# Side-chain swaps in a minibinder against profilin

The target is profilin from Unionidae: MSETSWDSYLDELKKTGKIERAALIDHEGSVLTVTPGLKLTVDEVKGILTTLAHKYTRLIKLNIGQEVFTCFQNVHNNDILIGRAEKQMLTIQKCKEFVVVGLADFDSPGSCIYEVTSSNITY

The starting minibinder is: NLREIAERLVREIEELIPEIEDPHFKRFVEKYIQQVNEDPEYAEMQVESLEFLKEWLREDLRRKREAQQ

Co-folded model of the target and the binder:
Amino acid sequence: MSETSWDSYLDELKKTGKIERAALIDHEGSVLTVTPGLKLTVDEVKGILTTLAHKYTRLIKLNIGQEVFTCFQNVHNNDILIGRAEKQMLTIQKCKEFVVVGLADFDSPGSCIYEVTSSNITY
Amino acid sequence: NLREIAERLVREIEELIPEIEDPHFKRFVEKYIQQVNEDPEYAEMQVESLEFLKEWLREDLRRKREAQQ
């Protein structure tokens, strides 16, 4: 996927109005693209990838955009992390080509989960 | 006993599931609880996550009720 395609993917996520900020990360730890207003540090990206690489059963705390999210994993599929901060909902989906990070308002957690997990069918 | 605590938390969450109006969140919670019920060893490891989810659901339901006022 080209850089233009990555930007288009995130633009589509934001156009739904349900995802406020988002990022794509490659499996090697590079940020492929990110929406304005979200900055991921090297340590934050490493935290995401390390967590996705383990079948971890304990409650997990991730820093995403300098905000702490309390997260948990689906045990039968380590591809999805769901998290909550005070006013933000987080969904992280590991895909074949990249990892999707989606942030949304805490009022509609199902919308956050749905939009992140359903938009990557082809990637 | 971690299994007894997990089983209690699962029952408490199951009582809240019908109250979840967001269909995608409801489906996620249902699937997670099914996985916990299918694997007792996993369930023991999930006590903290189950406590977190229960409180999240209670908070969501309280906020929904307050918004209707």

All structures and binding outcomes here come from prediction, not from measurement.

## F25A

For binding to the target, F25A is predicted to be harmful. The binder's Phe25, in helix 2, rests against target Pro109, whereas alanine only grazes target Gly110. Losing the ring probably leaves a nonpolar patch uncovered, and a new hydrogen bond from binder Asp22 to the target's Ser111 backbone does not compensate. The starting sequence remains the working design.

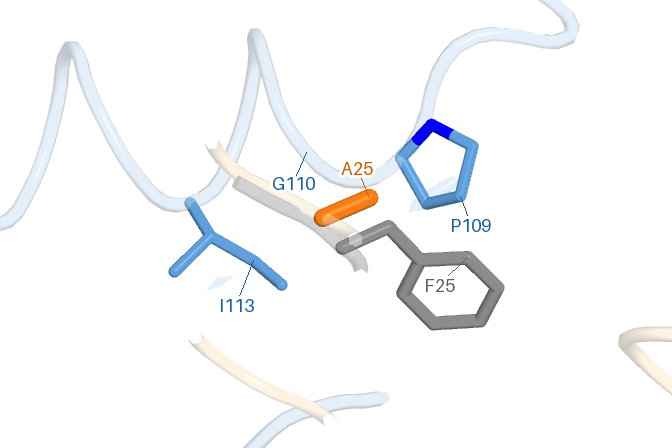
F25A near target Pro109 and Gly110, with the old side chain gray, the new one orange and target residues blue. These views use one predicted model apiece and draw its polar contacts as dashes; the text counts only contacts that most of the models share.

## H24F, Y32F, M45E and F52Y

With these four swaps, modelled binding appears diminished. In binder helix 2, Phe24 keeps histidine's contact with target Tyr114 but loses Gly110, and Phe32 slips off target Phe72. In helix 3, Glu45 meets target Thr57 as methionine does, while Tyr52 keeps target Leu59 and Thr70 but gives up Phe72 and Arg84. Thinner packing around target Phe72 may explain the drop, though no single swap can be blamed. The mutant is set aside.

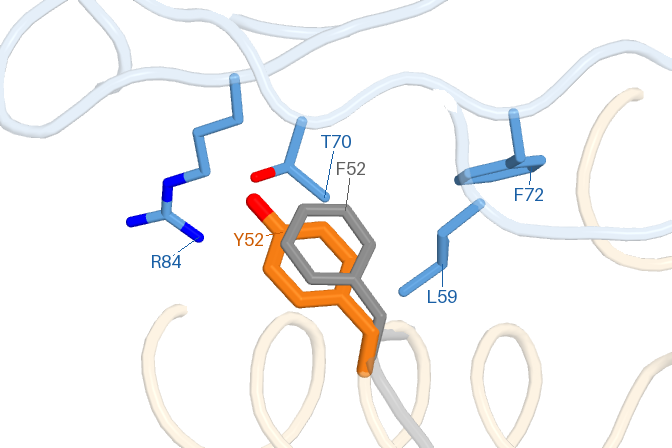
F52Y among target Leu59, Thr70, Phe72 and Arg84.

## H24F, Y32W, M45H and W56Y

Predicted binding suffers greatly in this mutant, and no reliable complex emerges. In the working design, Trp56 of helix 3 lies against target Phe72, Ile82, Arg84 and Met89. Tyrosine may cover that broad surface poorly, but the other swaps also alter side chains that touch the target. None is kept.

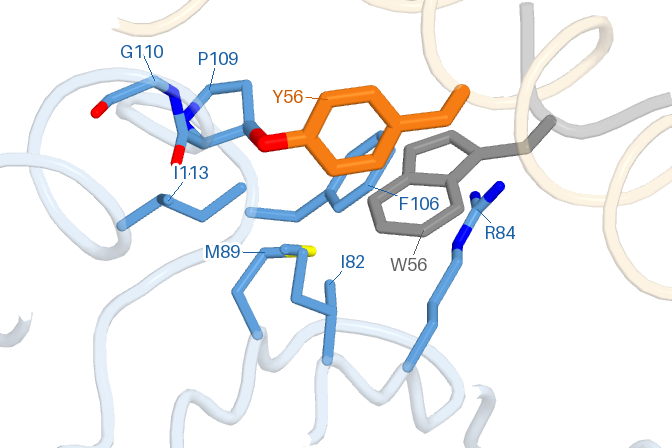
W56Y beside target Ile82, Arg84, Met89 and Phe106.

## D60Y

Against the target, the D60Y form is predicted to perform better than the working design. Asp60, in binder helix 3, only brushes target Arg84, while tyrosine settles against target Pro109. Nearby, binder Trp56 gains contact with target Gly83 and Phe106, and binder Glu59 also reaches that phenylalanine. Aromatic rings pair well with proline, so added nonpolar packing is the likely benefit. Because the swap comes alone, it earns the credit, and it enters the working design.

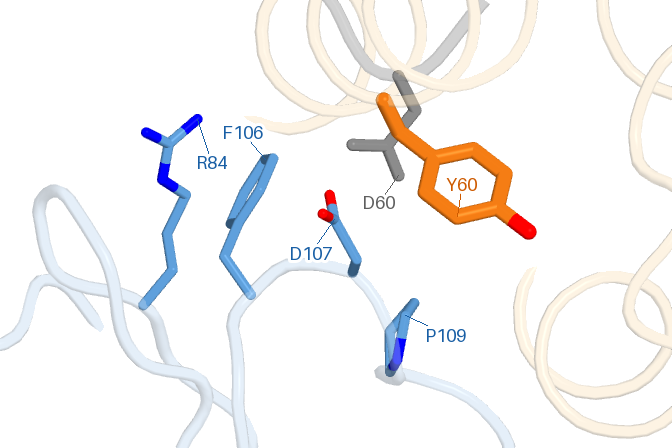
D60Y near target Arg84, Phe106 and Pro109.

## D22V and F52N

Together, D22V and F52N increase the binder's predicted affinity. In the binder's loop, Val22 packs against target Gly110 in place of aspartate's hydrogen bond to that backbone. Binder Asn52 keeps only target Thr70, shedding Leu59, Phe72 and Arg84. These losses do not explain an improvement, but resettling of helix 2 might: binder His24, Phe25 and Phe28 gain target Ile113, Ile82 and Gln73 respectively, although some other contacts lapse. Both swaps carry forward.

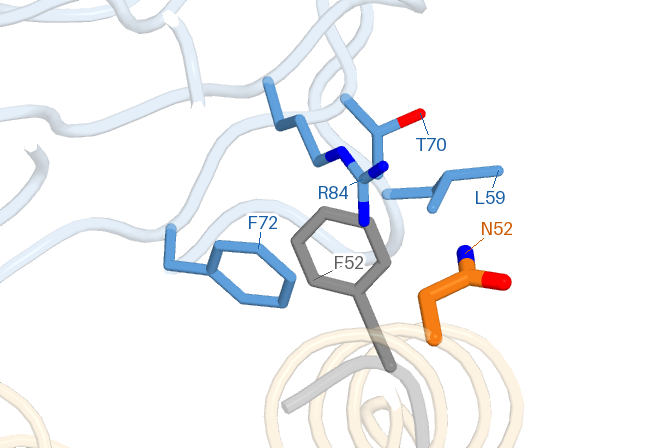
F52N among target Leu59, Thr70, Phe72 and Arg84.

## F25R, L53M, E59W and R63N

This set is computed to be very harmful to binding, leaving no dependable pose. F25R puts a charge where the binder's ring meets target Ile82, Pro109 and Ile113. In helix 3, L53M alters a contact with target Phe72, while E59W and R63N remove the charges that pair with target Arg84 and Asp107. Any of these could contribute, and the working design stands.

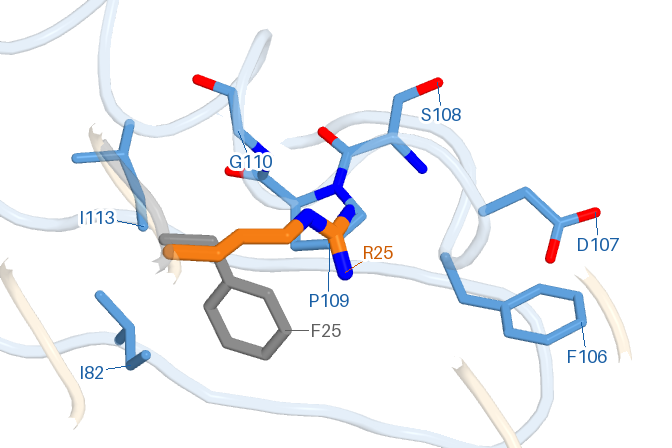
F25R laid onto the working design's pose, near target Ile82, Pro109 and Ile113.

## M45E and Q46K

In the presence of M45E and Q46K, modelled binding appears sharply diminished. Binder Glu45 keeps methionine's packing against target Arg58 and adds a salt bridge to it. Next door in helix 3, however, Gln46 hydrogen-bonds to the backbone of target Thr57 and Arg58, and lysine finds no lasting partner. Binder Ser49 also loses its bond to that stretch of backbone. The salt bridge seems a poor trade for this network, and both swaps are dropped.

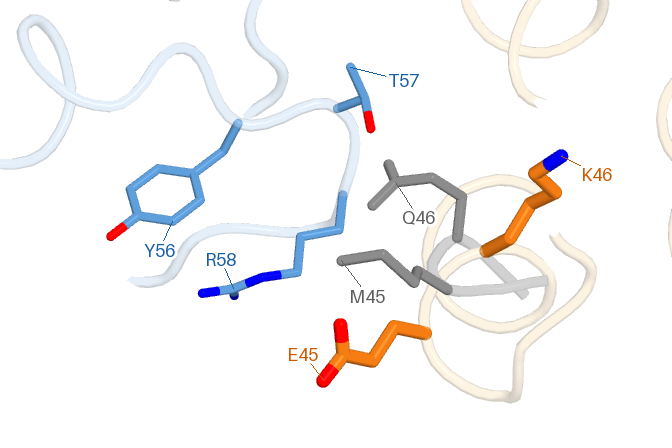
M45E and Q46K beside target Tyr56, Thr57 and Arg58.

## K31R and W56I

With K31R and W56I, predicted binding suffers severely, and the binder cannot be placed with confidence. K31R preserves the charge of a helix 2 residue touching target Asn74. W56I is more drastic, replacing a flat ring system that spans target Phe72, Ile82, Gly83, Arg84 and Met89 with a short, branched chain. It is the likelier cause, though it is not tested alone. Neither swap stays.

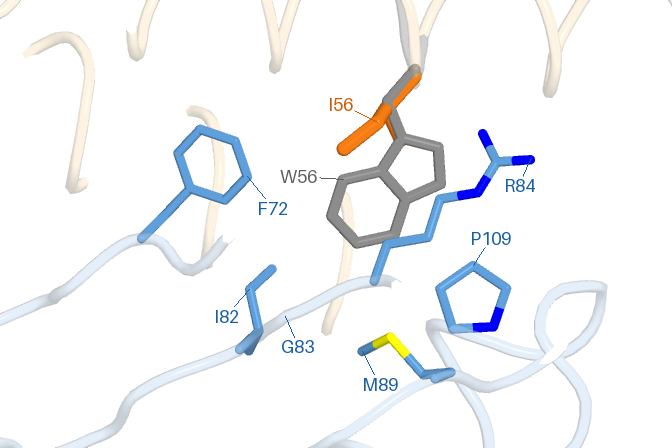
W56I laid onto the working design's pose, among target Phe72, Ile82, Arg84 and Met89.

## Q34Y and Y42Q

This mutant is expected to perform worse against the target than the working design. Position 34, in binder helix 2, makes no stable target contact with either side chain. Tyr42, in helix 3, leans on target Tyr56, whereas glutamine merely skims target Thr57. Binder Gln46 also loses its bond to the target's Arg58 backbone, suggesting a looser hold on this loop. The pair is discarded.

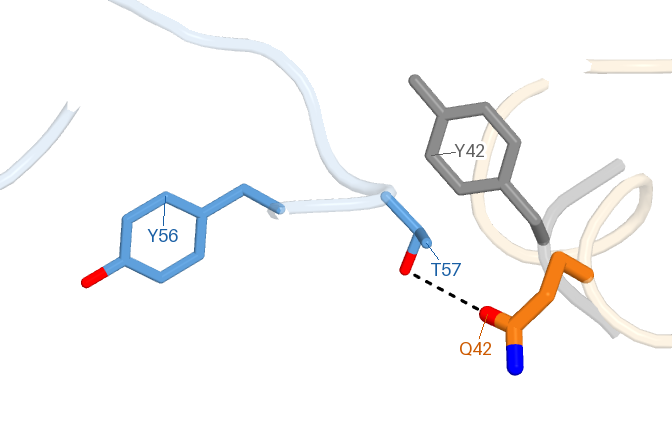
Y42Q beside target Tyr56 and Thr57.

## E48P and R63M

Within the binder, E48P and R63M greatly decrease predicted affinity, and no trustworthy pose results. Binder Glu48 lies against target Leu59, and proline, lacking a backbone amide hydrogen, may distort helix 3 there. Binder Arg63 touches target Phe106 and forms a salt bridge with target Asp107, which neutral methionine cannot reproduce. The working design is unchanged.

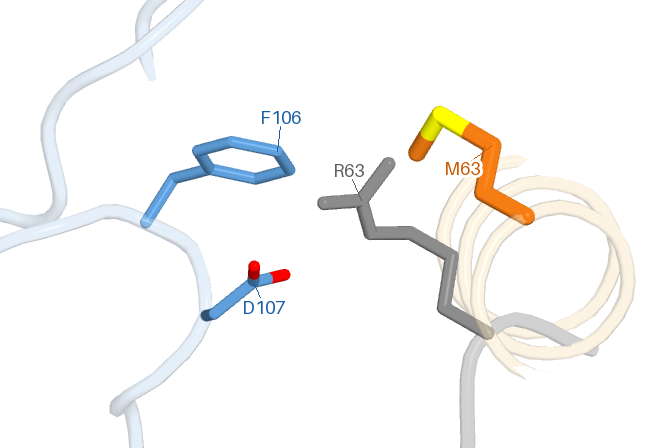
R63M laid onto the working design's pose, near target Phe106 and Asp107.

## F28T and M45E

For binding, F28T with M45E is predicted to be very damaging, and the complex is too uncertain to read. In the working design, Phe28 reaches from helix 2 across target strand residues Phe72, Gln73, Asn74, Ile80 and Ile82. Threonine is probably too small to fill that space, although M45E, facing target Arg58, may share the blame. Neither is retained.

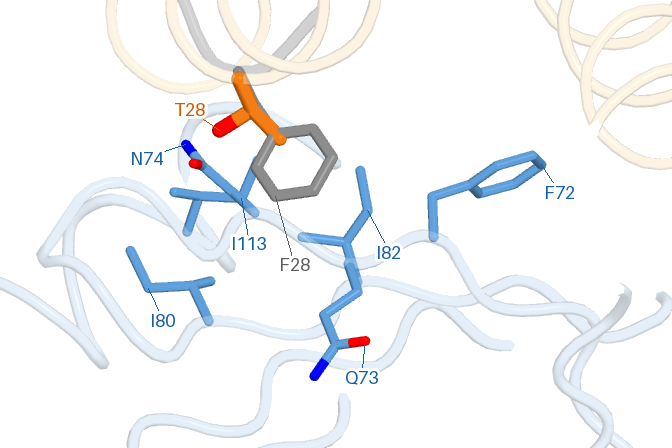
F28T laid onto the working design's pose, among target Phe72, Asn74, Ile80 and Ile82.

## F25L, Y42G, N52Y and W56F

With these swaps, computed binding appears much diminished, with no convincing pose. Three binder aromatics shrink or vanish: Phe25 by target Pro109, Tyr42 by target Tyr56, and Trp56 over the target's strands. Meanwhile, N52Y puts bulk back beside target Thr70. Lost packing at several sites is a plausible cause, and the mutant is rejected.

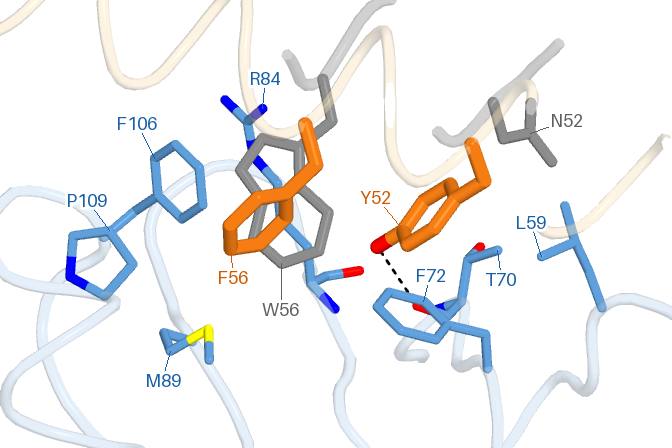
W56F and N52Y near target Thr70, Phe72, Arg84 and Met89.

## Y42L, M45E, S49P and W56F

Predicted binding suffers heavily under these helix 3 swaps, and the binder's placement is unresolved. S49P removes the hydroxyl available to bond with the target's Arg58 backbone and may kink the helix. Y42L removes the ring facing target Tyr56, M45E adds charge beside target Arg58, and W56F offers the strands a smaller ring. Their effects cannot be separated, and none carries forward.

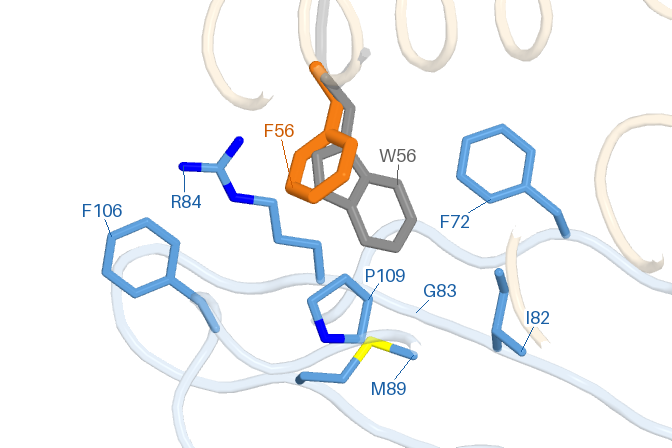
W56F laid onto the working design's pose, near target Phe72, Ile82 and Met89.

## F25S, Y32F, S49D and E59D

Against the target, this form is predicted to perform far worse than the working design, and it yields no credible complex. F25S strips the ring from beside target Pro109, as F25A does, and Y32F removes a hydroxyl from the ring touching target Phe72. S49D brings charge to the target's Arg58 backbone, while E59D may leave the acid too short to reach target Arg84. The set is dropped.

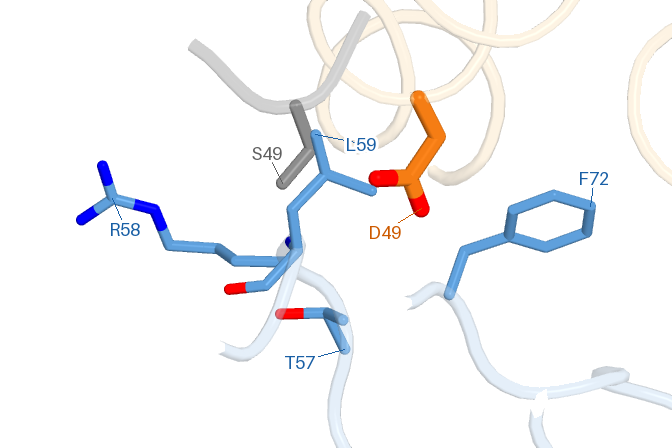
S49D near target Thr57, Arg58 and Leu59.

## Y42G, M45E, S49A and W56F

These swaps steeply decrease the binder's modelled affinity, again without a reliable pose. Alanine suits a helix, so a proline kink is not needed for changes at these four positions to do harm. The likely costs are lost packing on target Tyr56, a lost bond to the target's Arg58 backbone and less coverage of its strands. The working design stays.

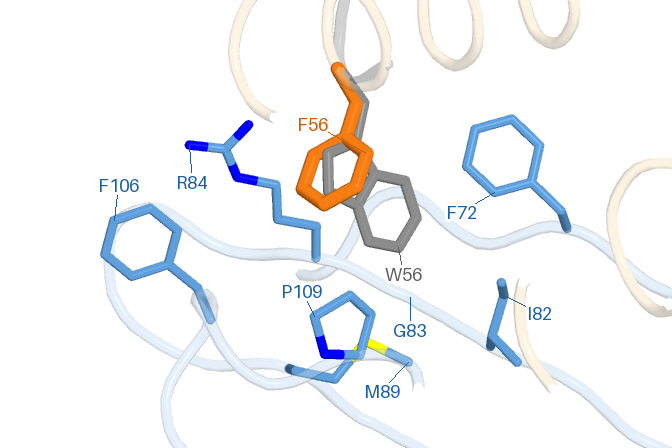
W56F laid onto the working design's pose, beside target Ile82, Arg84 and Phe106.

## I5E, V22D, K31M and N52L

For binding to the target, this combination is predicted to be beneficial. Restoring binder Asp22 recovers the hydrogen bond to the target's Gly110 backbone, and binder His24 regains contact with that glycine. Binder Met31 and Leu52 touch target Asn74 and Thr70 respectively, as their predecessors do, but with less polar side chains that favor helices. Position 5, in binder helix 1, has no stable target contact before or after. The recovered bond may help, but no swap is isolated. All four are kept.

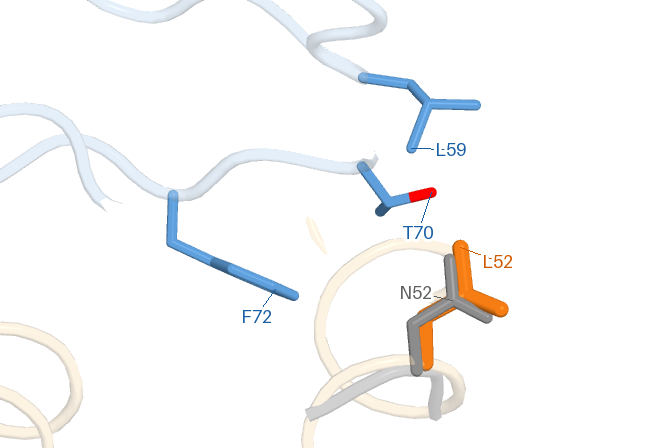
N52L beside target Leu59, Thr70 and Phe72.

## The design with I5E, K31M, F52L and D60Y

The best design overall, predicted to bind far better than the start, is: NLREEAERLVREIEELIPEIEDPHFKRFVEMYIQQVNEDPEYAEMQVESLELLKEWLREYLRRKREAQQ

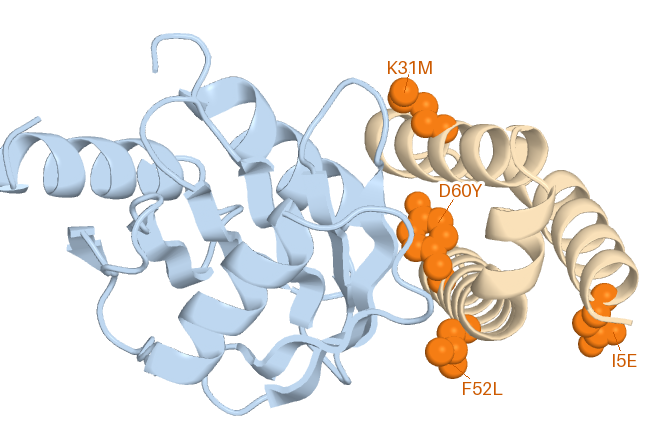
The final complex, with the target pale blue, the binder pale orange and side chains that differ from the start as orange spheres.

## What this target wants from a binder

The predictions favor large aromatics, binder Phe28 and Trp56, over the target strands bearing Phe72 and Ile82. They also favor rings at binder positions 25 and 60 against target Pro109, the only preferences established by single swaps.

Around this core, the favored binder has Tyr42 against target Tyr56 and hydrogen-bonds to the target's backbone through its own Asp22, Gln35, Gln46 and Ser49, though valine is tolerated at 22. Binder Glu59 and Arg63 complement the charges of target Arg84 and Asp107. Binder position 52 needs no ring, and the best design has leucine there.

The predictions disfavor mutants that shrink the core aromatics, put proline in helix 3, or break the salt bridges or the bonds to the target's Thr57–Arg58 backbone. M45E appears only in mutants that fare worse, but never alone. Most of these warnings rest on combined swaps, so each individual cause remains an inference.